Nanobody design against diphthamide biosynthesis protein 3

A valine on a loop of diphthamide biosynthesis protein 3, from Debaryomyces hansenii, stands out at this site, ringed by hydrophobic side chains of the starting nanobody. Aromatic and acidic target residues lie nearby. All structures and outcomes here are computed predictions of the interface, not measurements.

Target sequence: METIYDEIEIEDFTFDPVTQLFQYPCPCGDRFAVSIDDLNDGEDIAVCPSCSLMVKVIFEPEDLQEYYDEI

Starting nanobody: QVQLVESGGGLVQTGGSLRLSCAASGRTSDIYTMGWFRQAPGKEREFVSSIRVSGGTTFYANSVKGRFTISRDNAKNTVYLQMNSLKAEDTAVYYCAAIVPIYGDPRRGEFEFYWGQGTQVTVSS

Predicted structure:
Amino acid sequence: METIYDEIEIEDFTFDPVTQLFQYPCPCGDRFAVSIDDLNDGEDIAVCPSCSLMVKVIFEPEDLQEYYDEI
Amino acid sequence: QVQLVESGGGLVQTGGSLRLSCAASGRTSDIYTMGWFRQAPGKEREFVSSIRVSGGTTFYANSVKGRFTISRDNAKNTVYLQMNSLKAEDTAVYYCAAIVPIYGDPRRGEFEFYWGQGTQVTVSS
């Protein structure tokens, strides 16, 4: 059974425009990660690469557009 | 290993334009994003713009939005920064960067940064 550890609002993630990843601290000491392009393609799960815990990313499509640059 | 060579810097008056180029060579297939950073005297290096190699998604620092445009020539592994409406505060050494996932998986959040030697941009009134 796949277990979602928590549901995290996108506003609580840290966005890095260099790597283009959203990240959020994992209890194991690593970070949950998902790219903005993956969220835009319909993914809503961020995964911790060290312990494989998952969180659901809570957002509306319009929330992502605020991160993408105009033009 | 990735090698980066910047060009296009120089002296320009306020309101002017410059176009920077950055050519990548070596193991360029490993590059996840390329971008531009800048460092003014006495300040920390700051993010200017990035472009994702796959798909071309771009980001800009708020201070340059609407004035600077990043683009990439996929065939030449070359990234450009078109700088318009230049201001004195844009004066800095501009560095090209290539960002490579250390384990081949960007979700691990561990990246190696490759830097060029920098090109000076000086904006005078």

Numbering is sequential along each chain, not by an antibody scheme. Each candidate makes swaps in the baseline, the best design so far, which is initially the starting nanobody.

1. With I51->V in CDR2 and F111->V in CDR3, the candidate scores far below the baseline. Binder I51 only grazes target Q20, while binder F111 rests against target T19 and L21. No reliable complex emerges. Losing the ring is a plausible cause, but the paired swaps cannot be separated.

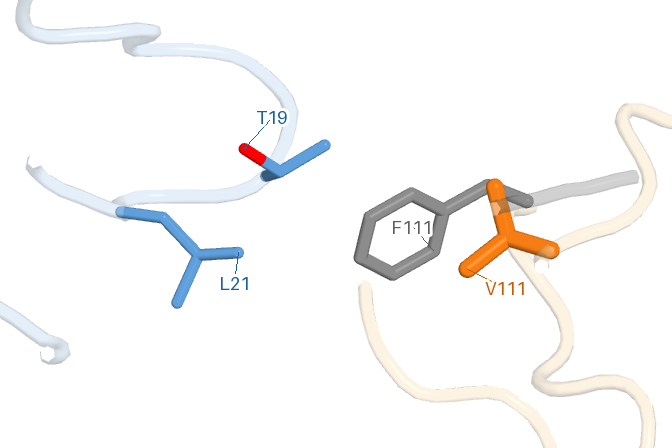
F111->V, overlaid on the earlier pose near target T19 and L21, with the old side chain gray, the new one orange and target residues blue. Dashes in these pictures mark polar contacts in a single prediction; the text goes by what most predictions agree on, which may be fewer bonds.

2. R108->M in CDR3 leaves predicted binding about the same. Methionine lies against target P49 just as arginine does, suggesting that this contact needs no positive charge. The baseline keeps R108.

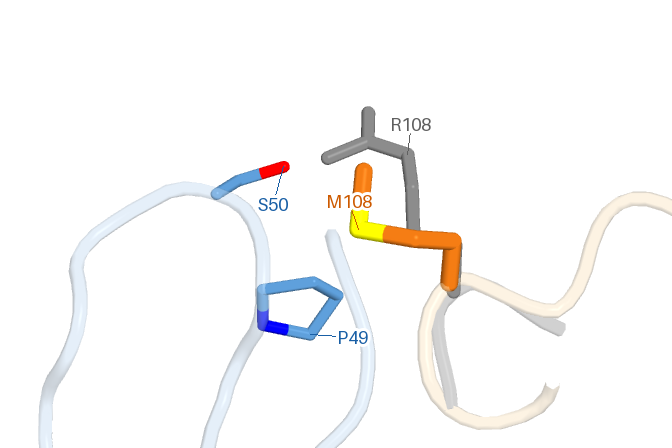
R108->M with target P49 and S50.

3. T58->N in CDR2 is predicted to impair binding severely. The threonine only brushes target D69, yet the asparagine candidate has no dependable pose. That faint contact does not explain the loss.

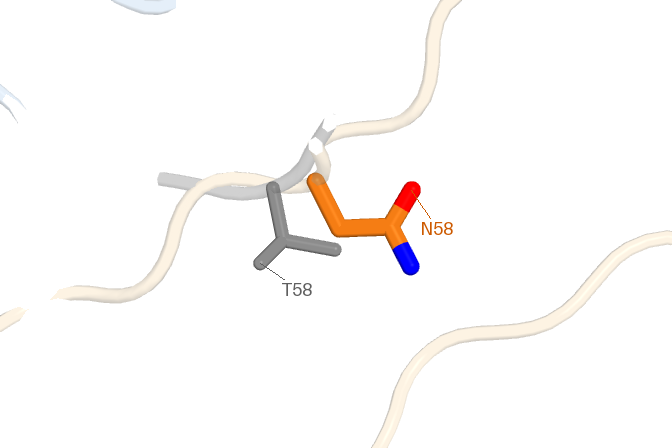
T58->N, with no target residue close enough to be drawn.

4. Predicted binding is much weaker with T57->H in CDR2. The threonine sits against target Q20, D37 and Y68, hydrogen-bonding to D37 and, through its backbone, to Q20. The candidate cannot be placed with confidence, perhaps because a bulky ring fits poorly where a small hydroxyl-bearing side chain sits.

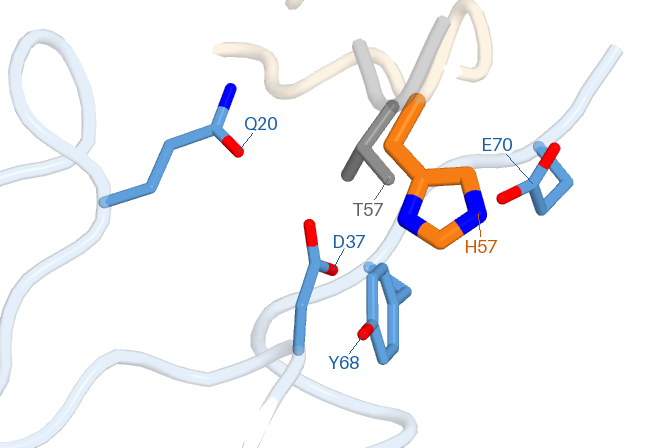
T57->H with target Q20, D37, Y68 and E70.

5. Combining Y32->N in CDR1 with T57->L gives a far poorer predicted binder. Binder Y32 lightly touches target T19 and S35, and leucine lacks a hydroxyl to offer target D37. The pose is uncertain. This fits a preference for threonine at 57, though either swap could be responsible.

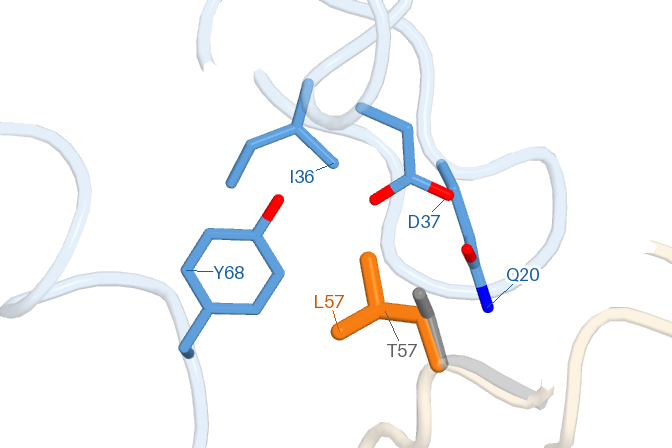
T57->L, overlaid on the earlier pose near target Q20, I36, D37 and Y68.

6. F59->D in CDR2 is predicted to diminish binding sharply. The phenylalanine nestles among target F15, P17, Q20, I36, Y67 and Y68, and no credible complex forms with aspartate. A short, charged side chain probably suits this largely hydrophobic pocket badly.

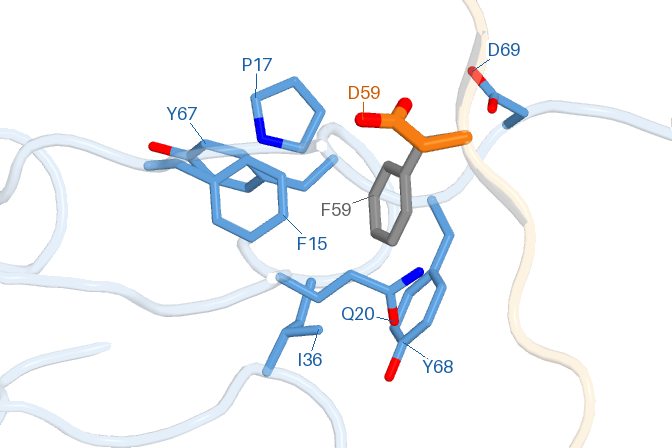
F59->D, overlaid on the earlier pose among target F15, P17, Q20, I36, Y67, Y68 and D69.

7. The T33->Q candidate, changed in CDR1, scores well below the baseline. Threonine hydrogen-bonds to the backbone of target V18, whereas glutamine yields no trustworthy pose. The longer side chain may lack room so close to the target loop.

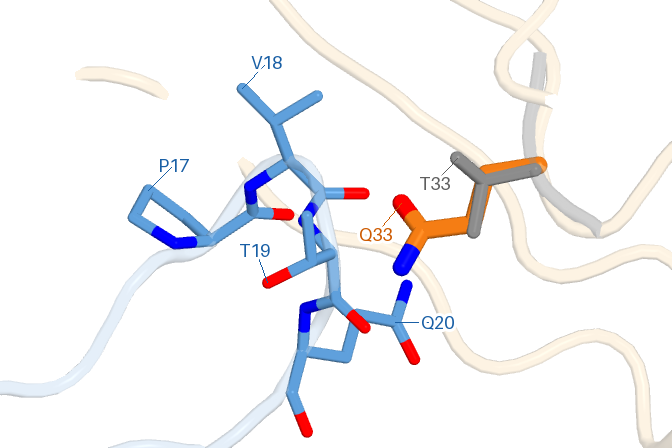
T33->Q, overlaid on the earlier pose near target P17, V18, T19 and Q20.

8. T33->V is predicted to improve binding. Valine gives up the hydrogen bond and only skims target V18, and binder I99 loses its contact with V18. However, binder Y32 now settles against target T19 and hydrogen-bonds to its backbone. Compact shape seems to matter more at 33 than a hydroxyl. V33 enters the baseline.

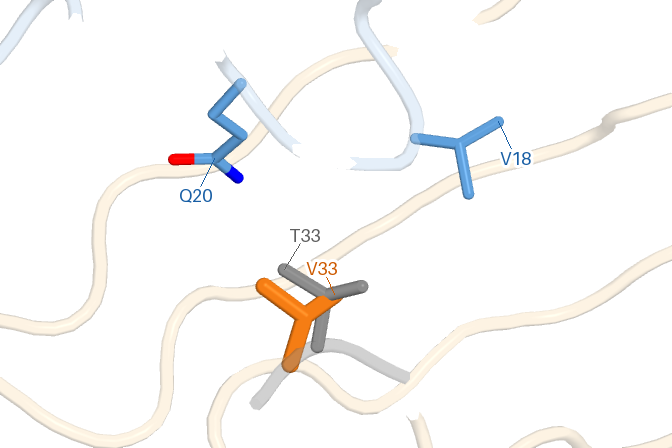
T33->V with target V18 and Q20.

9. Together, S50->T and T58->H in CDR2 make a better predicted binder. Binder T50 keeps the serine's hydrogen bond to the target P17 backbone, drops the one to Q20 and adds packing against V18, plausibly through its extra methyl. Where T58 has no persistent contact, H58 reaches target I71 and hydrogen-bonds to its backbone. Either swap may supply the gain, and both carry forward.

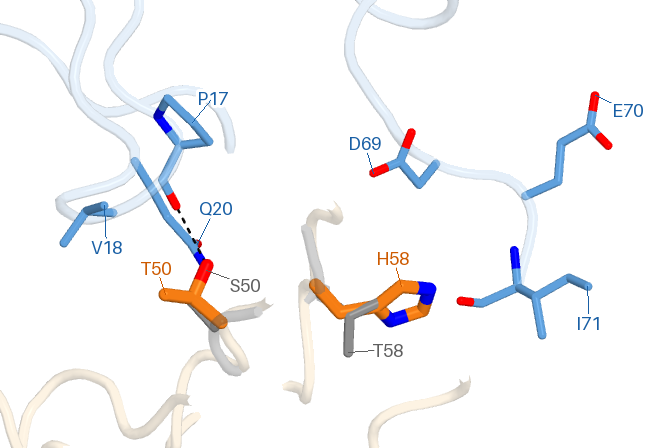
S50->T and T58->H with target P17, V18, Q20, D69, E70 and I71.

10. With F59->S, predicted binding is far weaker. The baseline's ring contacts target F15, P17, Q20, I36 and Y68, while the serine candidate finds no reliable pose. Serine is neutral, so charge alone is unlikely to explain the sensitivity here. It would leave the pocket mostly empty.

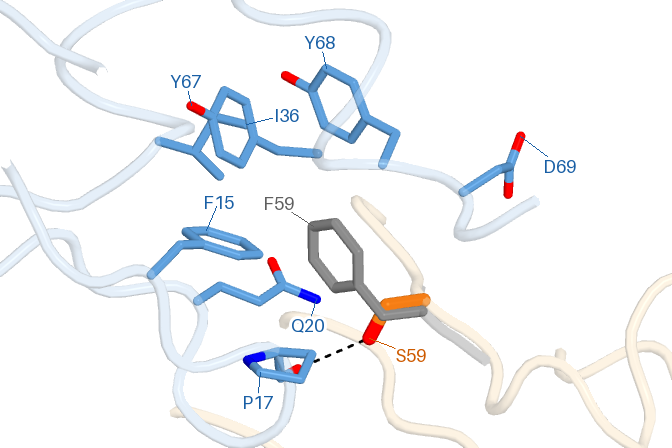
F59->S among target F15, P17, Q20, I36, Y67, Y68 and D69.

11. F59->E also scores far below the baseline. Again the complex is uncertain. Glutamate reaches farther than aspartate, but presumably still trades the ring's hydrophobic packing for a charge that is costly to bury.

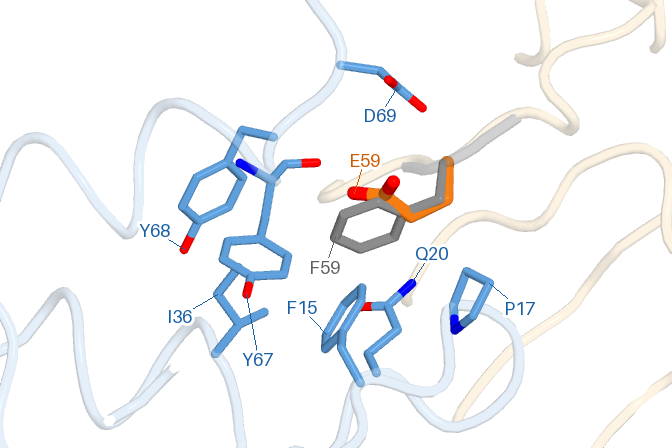
F59->E, overlaid on the earlier pose among target F15, P17, Q20, I36, Y67, Y68 and D69.

12. R52->H in CDR2 is predicted to impair binding. Arginine lies against target D37 and forms a salt bridge with it. Histidine instead touches target Q20, and binder F59 loses contact with target Y68. Shorter and mostly uncharged, histidine appears unable to replace the ion pair.

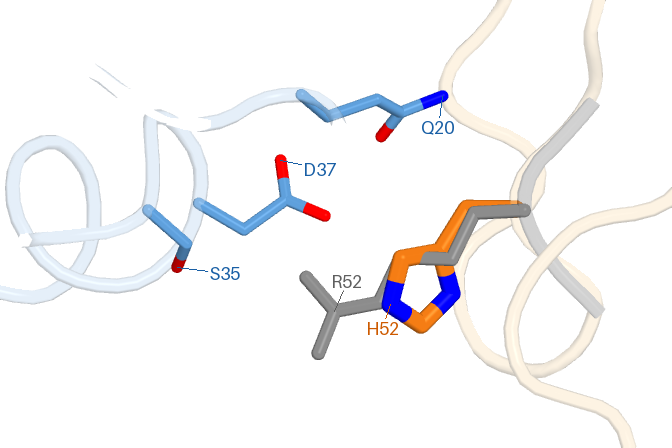
R52->H with target Q20, S35 and D37.

13. P106->Y in CDR3 is predicted to boost binding. Proline scarcely reaches target L21, whereas tyrosine lies against target S35 and D38 and hydrogen-bonds to D38. A large ring with a polar tip seems well matched to this polar surface. The baseline adopts Y106.

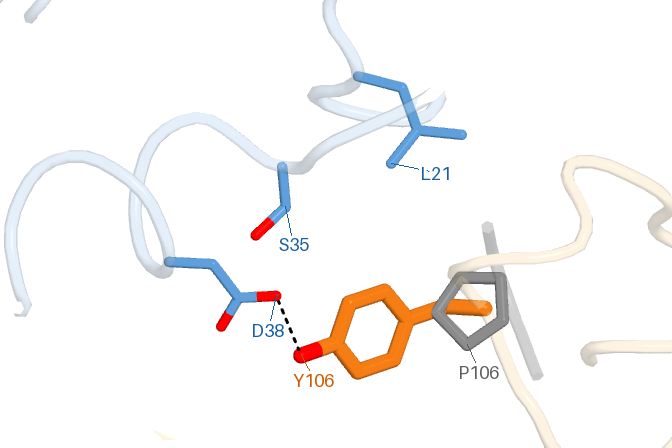
P106->Y with target L21, S35 and D38.

14. The pair R52->Q and F59->L gives a much poorer predicted binder. Glutamine cannot make the salt bridge to target D37, and leucine puts a smaller, nonaromatic group where the ring meets target F15 and Y68. No convincing pose results, and each swap's share is unknown.

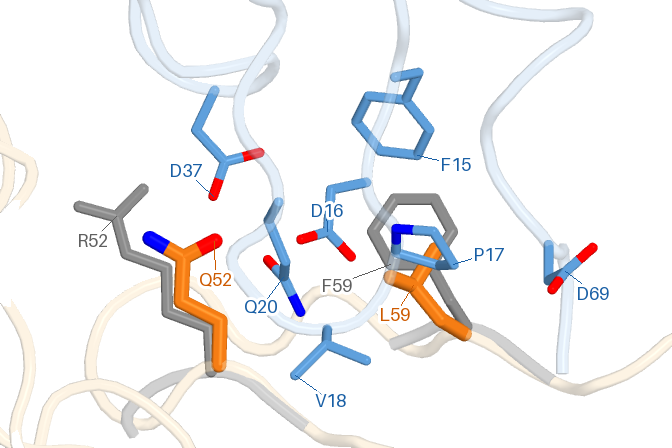
F59->L and R52->Q, overlaid on the earlier pose near target F15, D16, P17, V18, Q20, D37 and D69.

15. After R107->S in CDR3, predicted binding is essentially unchanged. Salt bridges to target D38 and E43 give way to a glancing contact with target A33, and binder H58 loses the hydrogen bond it now makes to the target D69 backbone. These bridges may add little, perhaps because water competes for the charges. R107 stays.

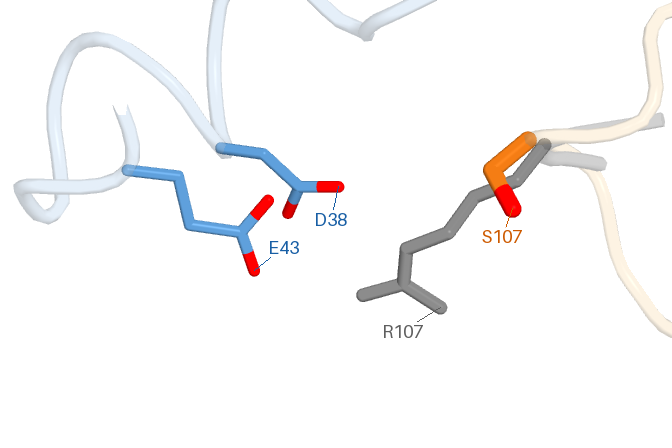
R107->S with target D38 and E43.

16. Restoring both threonines with V33->T and H58->T is predicted to diminish binding greatly. Binder 33 trades packing on target Q20 for its old hydrogen bond to the V18 backbone. Binder 58 loses its hydrogen bond and close contact with target D69, although binder T57 gains contact with Q20. The result agrees with valine's earlier advantage but does not isolate the histidine's contribution.

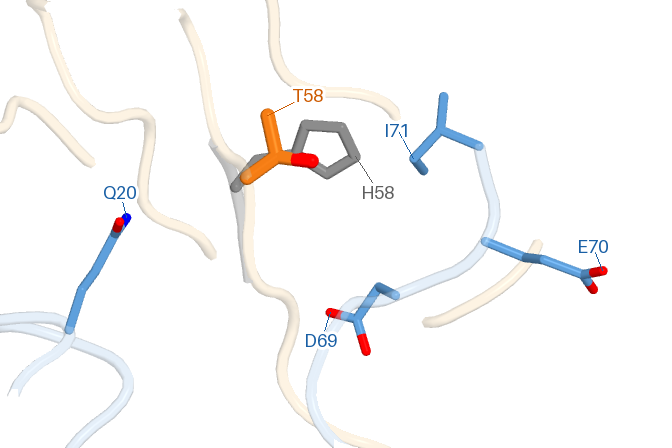
H58->T with target Q20, D69, E70 and I71.

17. F59->W scores far below the baseline. Tryptophan is aromatic too, yet the candidate has no dependable pose in place of phenylalanine's fit between target F15, I36 and Y68. Taken with the smaller and charged replacements, this suggests that the pocket selects for size and shape as well as hydrophobicity.

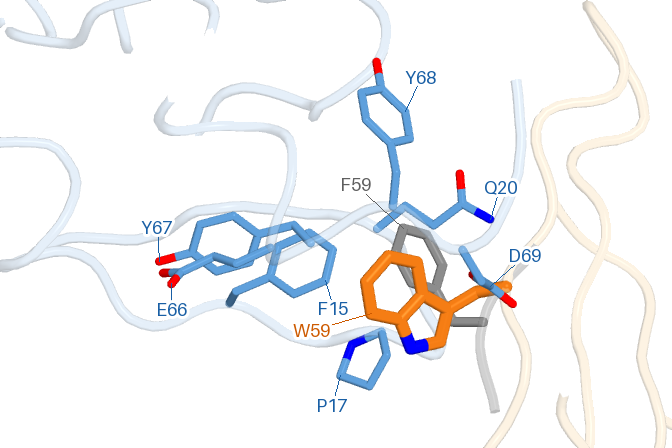
F59->W with target F15, P17, Q20, E66, Y67, Y68 and D69.

18. Predicted binding is much weaker with F111->S. Serine makes no lasting contact where the ring covers target T19 and L21. Binder Y32 also loses its packing on T19, and binder H58 its hydrogen bond to the target D69 backbone. Tested alone here, the ring appears to steady the wider interface.

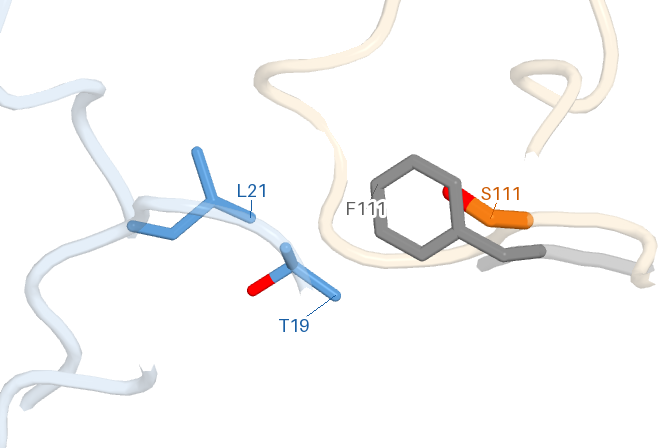
F111->S with target T19 and L21.

The best design is candidate 13, which carries T33->V, S50->T, T58->H and P106->Y. It has a confidently modelled interface and is a far better predicted binder than the starting nanobody.

Final sequence: QVQLVESGGGLVQTGGSLRLSCAASGRTSDIYVMGWFRQAPGKEREFVSTIRVSGGTHFYANSVKGRFTISRDNAKNTVYLQMNSLKAEDTAVYYCAAIVPIYGDYRRGEFEFYWGQGTQVTVSS

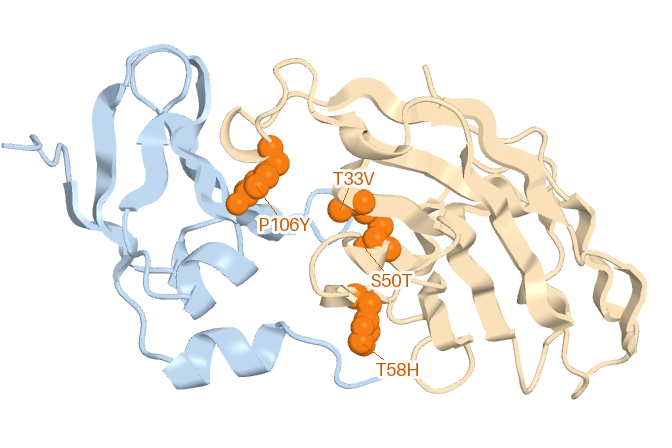
The final complex, with the target pale blue, the binder pale orange and side chains that differ from the start as orange spheres.

The predictions favor a hydrophobic core: binder F59 in the pocket formed by target F15, P17, Q20, I36 and Y68, and binder F111 over target T19 and L21. Binder F37, F47, I99 and F113 surround target V18, though none is tested by a swap. Beside that loop, compact valine is preferred at binder 33, and T50 with H58 is favored as a pair.

On the acidic side, the predictions favor binder R52 and the small, hydrogen-bonding T57 facing target D37, with binder Y106 reaching target D38. Binder H58, Y60 and K65 engage target D69. Positive charge seems optional at binder 107 and 108. The changes to avoid are smaller, charged or larger replacements for F59, loss of the ring at 111, bulk at 33 or 57, histidine at 52 and asparagine at 58.